Edits to an antibody Fv against a Flavobacteriaceae GIY-YIG nuclease family protein

The binder covers a helix of this nuclease family protein, together with neighbouring strands rich in hydrophobic residues and loops that carry arginines. All structures and outcomes here are computed predictions, and none comes from an assay.

Target sequence: MILPYCVYVLQSEKDLLLYHGYTTNLHNRIINHNRGGTKSTSRRRPLKLIYCEFFLSKKDAKRREMYFKTSQGKRMLKLVLKRTLKEINYPKRKT

Starting Fv: VH: EVQLVESGGGLIQPGGSLRLSCAASGLLSFLAFYHWVRQAPGKGLEWVSVLGLLNKTDYADSVKGRFTISRNNSKNTLYLQMNSLRAEDTAIYYCARSTGTYFDSWGQGTLVTVSS VL: DIQMTQSPSSVSASVGDRVTITCRASQGIYDNLAWYQQKPGKAPQLLIYAADSLKSGVPPRFSGSGSGTDFTLTITSLQPEDFASYYCQQYYSSYPLTFGGGTKVEIK

Predicted structure:
Amino acid sequence: MILPYCVYVLQSEKDLLLYHGYTTNLHNRIINHNRGGTKSTSRRRPLKLIYCEFFLSKKDAKRREMYFKTSQGKRMLKLVLKRTLKEINYPKRKT
Amino acid sequence: EVQLVESGGGLIQPGGSLRLSCAASGLLSFLAFYHWVRQAPGKGLEWVSVLGLLNKTDYADSVKGRFTISRNNSKNTLYLQMNSLRAEDTAIYYCARSTGTYFDSWGQGTLVTVSS
Amino acid sequence: DIQMTQSPSSVSASVGDRVTITCRASQGIYDNLAWYQQKPGKAPQLLIYAADSLKSGVPPRFSGSGSGTDFTLTITSLQPEDFASYYCQQYYSSYPLTFGGGTKVEIK
Repeated sequence: MILPYCVYVLQSEKDLLLYHGYTTNLHNRIINHNRGGTKSTSRRRPLKLIYCEFFLSKKDAKRREMYFKTSQGKRMLKLVLKRTLKEINYPKRKT
Repeated sequence: EVQLVESGGGLIQPGGSLRLSCAASGLLSFLAFYHWVRQAPGKGLEWVSVLGLLNKTDYADSVKGRFTISRNNSKNTLYLQMNSLRAEDTAIYYCARSTGTYFDSWGQGTLVTVSS
Repeated sequence: DIQMTQSPSSVSASVGDRVTITCRASQGIYDNLAWYQQKPGKAPQLLIYAADSLKSGVPPRFSGSGSGTDFTLTITSLQPEDFASYYCQQYYSSYPLTFGGGTKVEIK
């Protein structure tokens, strides 16, 4: 793997909302989520991978993960994934 | 919802080769796991192979070295190349999708018969 | 490899009956168990994942329970469309994914 540091986005099929995380092993990380091995997603299973970004620098990846937790990062994701979110019936907005 | 349709099954002699195809309705996702699962006549289900994220592959010991899983994204198709076929490879072969765990979508299967 | 032992291998039942199928893993697998229904001549279909979670669209007469090594699929009021084969599958270990031997539910 040339770019070892991954930030990823999942959609829960249970609540249709998103989850984002960080890993150096995307294959095994997704398996672990759906096995219930991550407390924050265990009750939200099943989860499907809809987006990922890869970085050469761990620090850049961690900064990106933190950004996705902000209101601005969430808005950016909705714009970047506009077509994807429409195809997976992501809830448009909130109350 | 993805739909999966297998093809390429048939009658082949022991030692022969066959390539199975699995066409998906819609683009094969780089972000999902695709499998071959087989079922010998009157028997249970046996996992055969996976094509996981970032082209990671794995195989059941009974087929390792003889079978190769692959895909062609431009044709939206998953393949199973089966070489050095044996009578015990006789089965219906299903293409299935997962999130790395259980199978949430299955094709209808294609029959492979290996017989003299 | 994790062995999955399923019982009974078959059961004869009438419409309206309660049917119970068991599955035992050779080691602890937490809740990493799925159940599938396979009608004759058809592909399997997912019924239950995570031991007790119904897939969307699955009738509520189906239920799953258990954790660790012992798991149960229950049909509380058997319907004509439920006559099929049922399989459990573990996904606790990395490959191979392994299945129980199956249970055929037949009309009496």

Binder residues are marked VH or VL and numbered sequentially along each chain, not by an antibody scheme. Unmarked residues belong to the target. Each design is made from, and compared with, the best so far, called the incumbent.

The first design, with asparagine in place of VH Phe33 and aspartate in place of VH Thr101, is predicted to hurt binding severely. In the incumbent, the CDR-H1 phenylalanine lies against His27, Ile30 and Ile31 on the helix, and the CDR-H3 threonine meets Asn34. No reliable pose emerges, though a small polar amide would plausibly cover the isoleucines poorly.

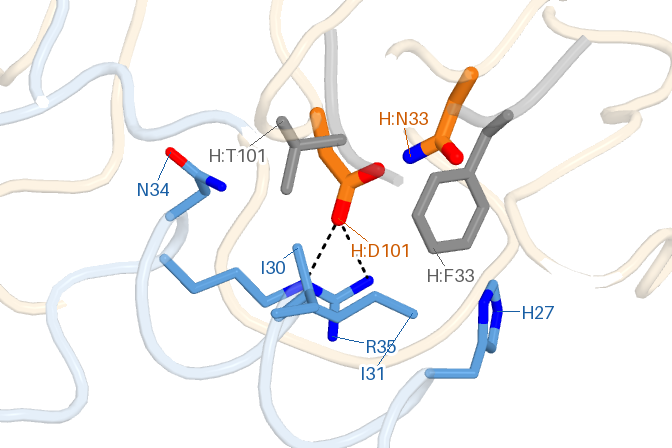
Asparagine in place of VH Phe33 and aspartate in place of VH Thr101, shown with His27, Ile30, Ile31 and Asn34, with old side chains gray, new ones orange and target residues blue. Each close-up shows one of several predicted models, with close polar atoms joined by dashes; the text follows the consensus of the predictions, so the two can differ.

With serine in place of VH Lys56, tyrosine in place of VL Asn32 and methionine in place of VL Tyr49, predicted affinity falls steeply. The lysine rests on His27, while the asparagine and the framework tyrosine hydrogen-bond to the backbones of Arg35 and Arg45, respectively. The variant cannot be placed with confidence, so the costliest edit is unknown.

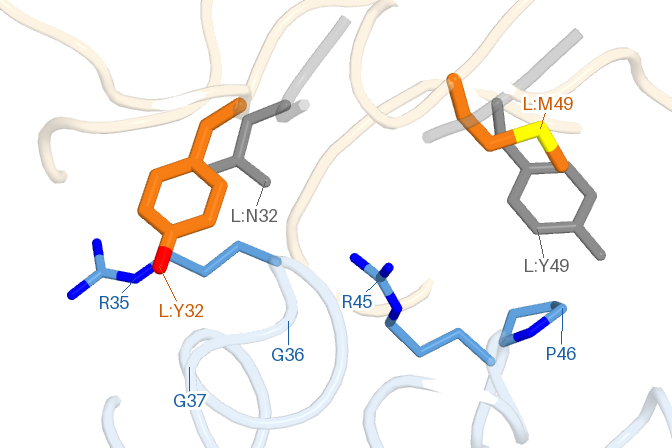
Tyrosine in place of VL Asn32 and methionine in place of VL Tyr49, shown with Arg35, Arg45 and Pro46.

The binder carrying phenylalanine in place of VH Leu31 and arginine in place of VL Ser53 shows a predicted gain in affinity. The ring meets Leu49 and Ile50 as the leucine did, perhaps covering this hydrophobic strand more fully. In CDR-L2, where serine made no lasting contact, arginine hydrogen-bonds to the Ser42 backbone, despite the positive charges of nearby Lys14 and Arg45. Both edits are carried forward.

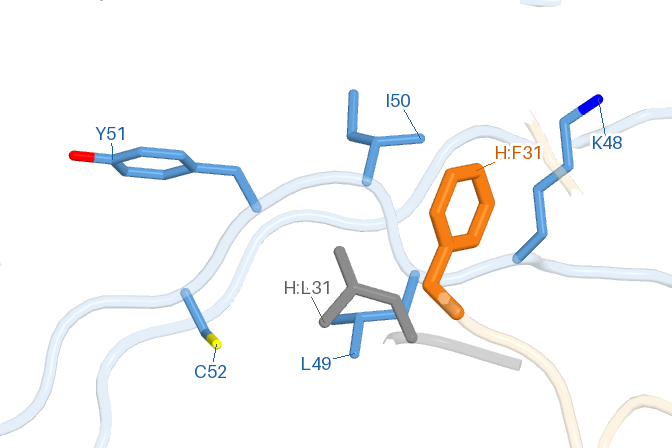
Phenylalanine in place of VH Leu31, shown with Leu49, Ile50, Tyr51 and Cys52.

Tyrosine in place of VL Asp31 and proline in place of VL Tyr49 send modelled binding far below the incumbent's. The aspartate's salt bridge to Arg45 becomes a glancing touch, and proline keeps neither the hydrogen bond to the Arg45 backbone nor the contact with Pro46. The pose shifts, and hydrogen bonds to Asn34 and Ser42 go too, suggesting that this loop helps anchor the Fv.

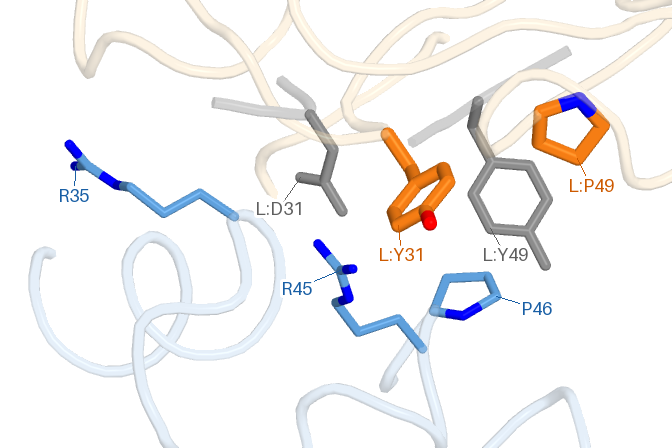
Tyrosine in place of VL Asp31 and proline in place of VL Tyr49, shown with Arg35, Arg45 and Pro46.

Valine in place of VH Leu28, phenylalanine in place of VL Arg53 and aspartate in place of VL Tyr91 together seem very harmful to predicted binding. The leucine has no regular partner, but the arginine bonds to Ser42 and the CDR-L3 tyrosine lies against Arg35. Removing those contacts may matter, although there is no dependable pose to inspect.

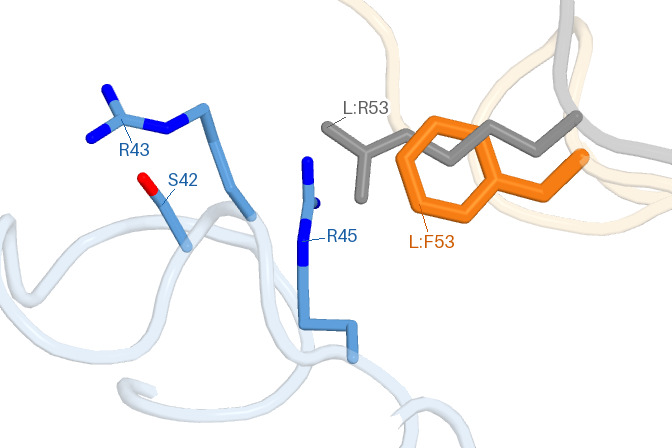
Phenylalanine in place of VL Arg53, shown with Ser42, Arg43 and Arg45.

For the variant with leucine in place of VH Phe31, serine in place of VH Gly100 and isoleucine in place of VH Thr101, computed affinity falls. Leucine keeps Leu49 but loses Ile50. Serine now meets Asn34, isoleucine turns to Ile31, and VH Thr99 loses its hydrogen bond to Asn34. The new contacts apparently fail to offset the losses.

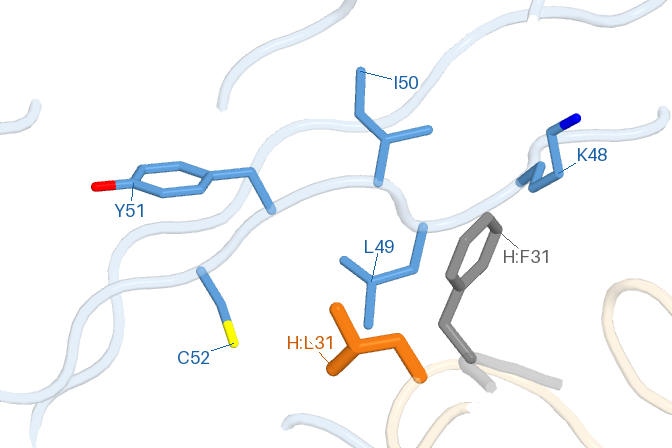
Leucine in place of VH Phe31, shown with Leu49, Ile50, Tyr51 and Cys52.

In comparison to the incumbent, the binder carrying serine in place of VH Phe33, tryptophan in place of VH Thr99 and aspartate in place of VL Arg53 shows a large predicted loss of affinity. The edits remove the ring on the helix and the side chains that bond to Asn34 and Ser42. Tryptophan might also crowd the site, but the pose is too uncertain to tell.

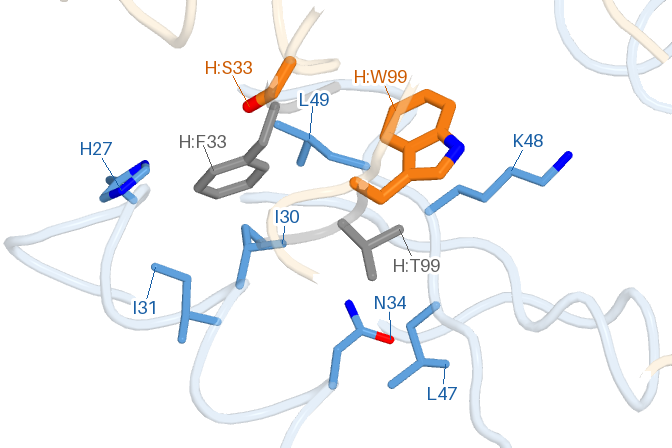
Tryptophan in place of VH Thr99 and serine in place of VH Phe33, shown with His27, Ile30, Ile31 and Asn34.

Methionine in place of VH Leu53 and tyrosine in place of VL Arg53 bring predicted binding sharply down. In CDR-H2, methionine keeps the leucine's contacts with Leu26, His27 and Ile30, including the backbone hydrogen bond to His27. Tyrosine only grazes Lys14 and Arg45 and makes no bond to Ser42. VH Phe31 also trades Ile50 for Leu26 and Phe54, and VH Thr99 loses its bond to Asn34. The lost hydrogen bonds may explain the drop.

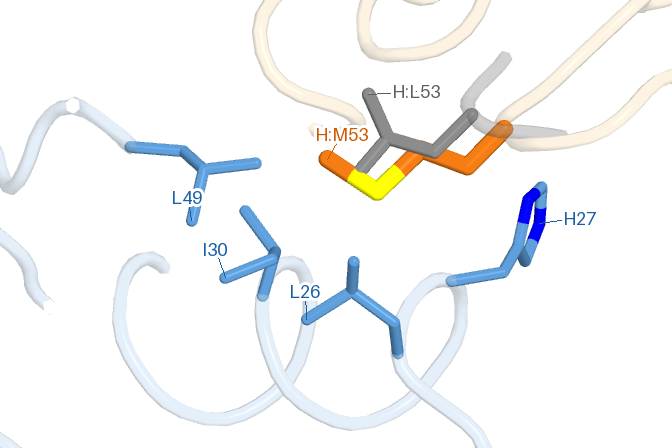
Methionine in place of VH Leu53, shown with Leu26, His27, Ile30 and Leu49.

Threonine in place of VH Leu54 and valine in place of VH Thr99 seem about neutral for predicted binding. The CDR-H2 threonine keeps Met1 and Phe54 and adds Leu26. Valine has no hydroxyl, but it sits against Asn34 and bonds to it through the backbone, which may compensate. The incumbent stays.

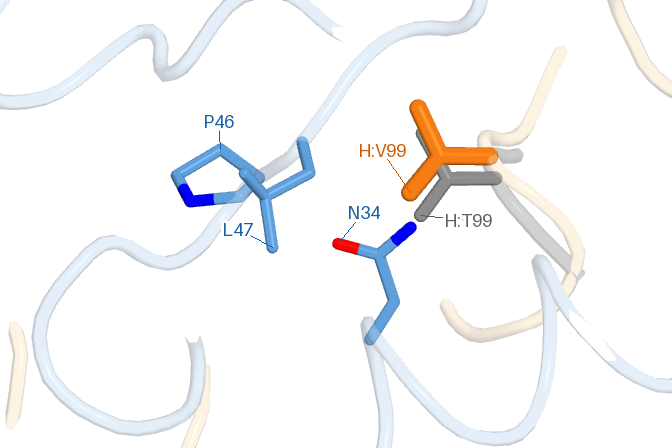
Valine in place of VH Thr99, shown with Asn34, Pro46 and Leu47.

With glutamate in place of VH Gly100, valine in place of VH Thr101 and isoleucine in place of VH Tyr102, expected affinity drops greatly. Of the original CDR-H3 residues, threonine rests on Asn34, while glycine and tyrosine only brush Ile31 and Pro46, respectively. No credible pose is found. The loop may need glycine's small size or flexibility, but these light contacts do not settle the cause.

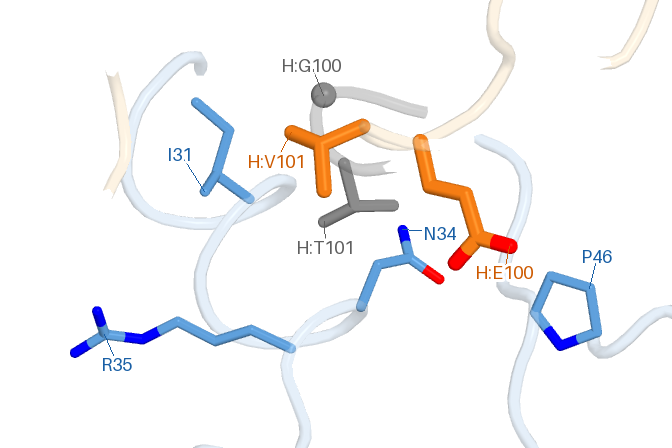
Valine in place of VH Thr101 and glutamate in place of VH Gly100, shown with Ile31, Asn34, Arg35 and Pro46.

The binder carrying leucine in place of VH Phe31, histidine in place of VH Thr101 and aspartate in place of VL Arg53 shows a large computed loss of affinity. Aspartate forms a salt bridge with Lys14 but gives up the Ser42 bond. Leucine again loses Ile50, histidine meets Ile31 instead of Asn34, VH Thr99 loses its Asn34 bond, and VL Tyr91 leaves Arg35. A better charge match evidently cannot make up for all this.

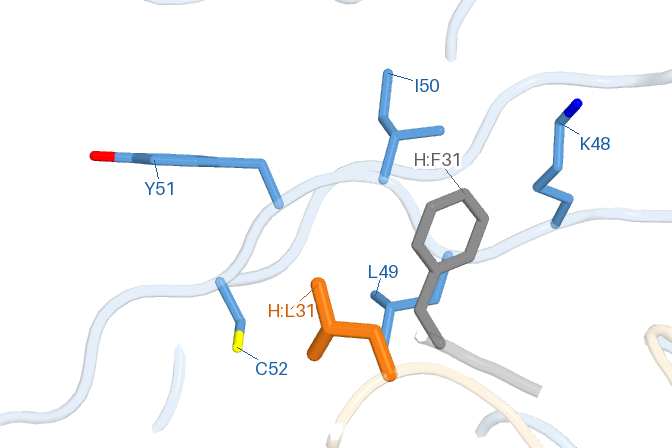
Leucine in place of VH Phe31, shown with Leu49, Ile50, Tyr51 and Cys52.

Phenylalanine in place of VH Leu53, proline in place of VH Leu54 and arginine in place of VL Ser94 take modelled binding down. The ring keeps Leu26 but exchanges His27 and Ile30 for Leu49, Cys52 and Phe54, losing the backbone hydrogen bond, and proline abandons Met1 and Phe54. Arginine bonds to Asn28 and VL Tyr95 to His27, but these gains appear to be outweighed, with VH Phe31 also leaving Ile50 and VH Thr99 losing its Asn34 bond.

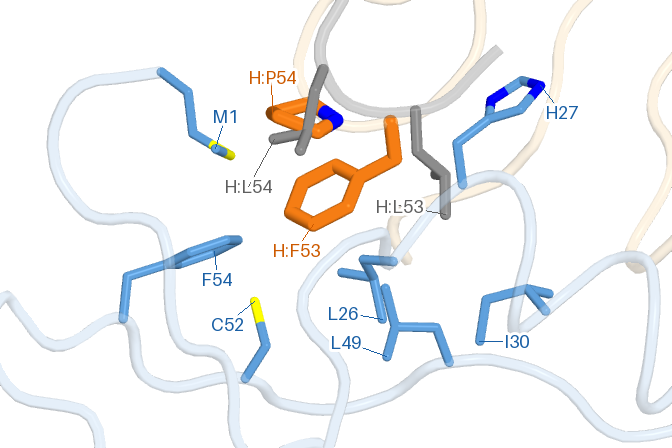
Phenylalanine in place of VH Leu53 and proline in place of VH Leu54, shown with Met1, Leu26, His27, Ile30 and Phe54.

Proline in place of VH Phe30 and asparagine in place of VH Thr99 seem to help predicted binding. Asparagine hydrogen-bonds to Asn34 as threonine did and also nestles against it, plausibly because the two amides pair well. Neither residue at VH position 30 holds the target, so contacts do not explain any part proline plays. VL Tyr49 loses its bond to Arg45, yet this design becomes the incumbent.

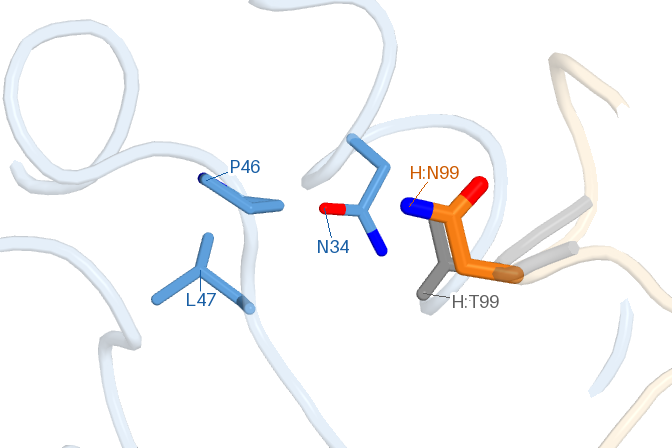
Asparagine in place of VH Thr99, shown with Asn34, Pro46 and Leu47.

For the variant with valine in place of VH Leu54, arginine in place of VL Tyr30 and tyrosine in place of VL Ser94, predicted affinity rises. Valine keeps Phe54 and adds Leu26. Where serine only grazed Arg35, tyrosine spreads across Asn28, Ile31 and Arg35. Arginine, replacing a residue with no regular contact, merely skims Gly37. Broader coverage of the helix is a likely contributor, and all three edits are kept.

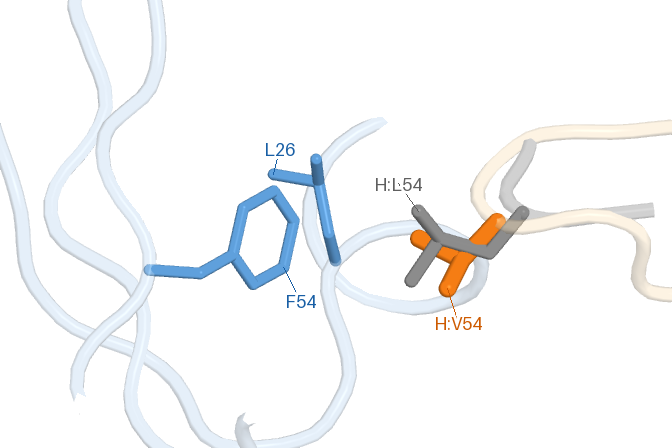
Valine in place of VH Leu54, shown with Leu26 and Phe54.

Against this incumbent, the binder carrying glycine in place of VH Leu53, valine in place of VH Thr101 and glutamate in place of VL Asp31 shows a large predicted loss of affinity. Glutamate preserves the Arg45 salt bridge, and valine keeps Asn34 while trading Arg35 for Ile31. Glycine loses Leu26, Ile30 and the bond to His27, probably leaving a hydrophobic gap. VH Val54 also leaves Leu26, VH Asn99 loses a bond to Asn34, and VL Arg53 loses the bond it had by now formed with the Arg45 backbone.

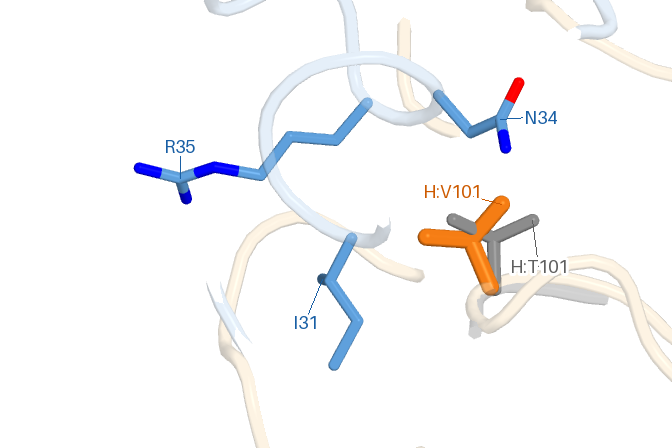
Valine in place of VH Thr101, shown with Ile31, Asn34 and Arg35.

The best design overall carries VH Pro30, Phe31, Val54 and Asn99 with VL Arg30, Arg53 and Tyr94. It is predicted to bind far better than the starting Fv, with a confidently modelled interface.

Final Fv: VH: EVQLVESGGGLIQPGGSLRLSCAASGLLSPFAFYHWVRQAPGKGLEWVSVLGLVNKTDYADSVKGRFTISRNNSKNTLYLQMNSLRAEDTAIYYCARSNGTYFDSWGQGTLVTVSS VL: DIQMTQSPSSVSASVGDRVTITCRASQGIRDNLAWYQQKPGKAPQLLIYAADRLKSGVPPRFSGSGSGTDFTLTITSLQPEDFASYYCQQYYSYYPLTFGGGTKVEIK

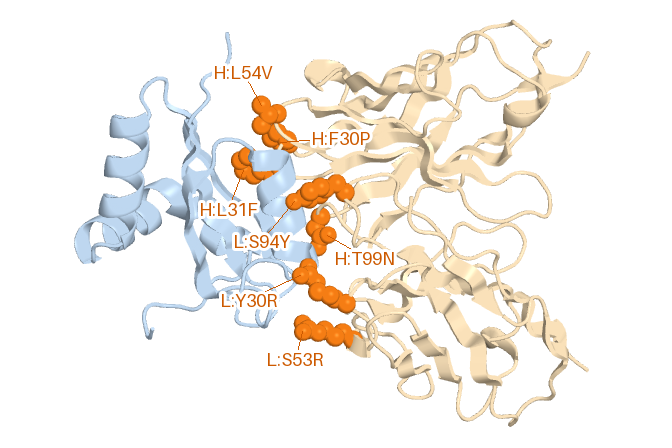
The final complex, with the target pale blue, the binder pale orange and side chains that differ from the start as orange spheres.

Since edits always come in groups, preferences at single positions are inferences. On the hydrophobic surface, the predictions favor VH Phe31 along the strand from Leu49 to Cys52, VH Phe33 and Leu53 against the helix around His27 and Ile30, and a compact side chain such as VH Val54 between Leu26 and Phe54. At Asn34 they favor a hydrogen-bonding partner such as VH Asn99, with VH Gly100 and Thr101 retained.

In the light chain, the predictions favor CDR-L3 tyrosines over His27, Ile31 and Arg35, with VL Asn32 bonding to the Arg35 backbone. Around Arg45 they favor an acidic side chain at VL position 31, VL Tyr49 against Pro46, and VL Arg53 reaching the loop backbone. They disfavor small replacements for VH Phe33 or Leu53, larger or charged residues at VH positions 100 and 101, and swapping VL Arg53 for an aromatic or acidic residue, even though the surface there is positive.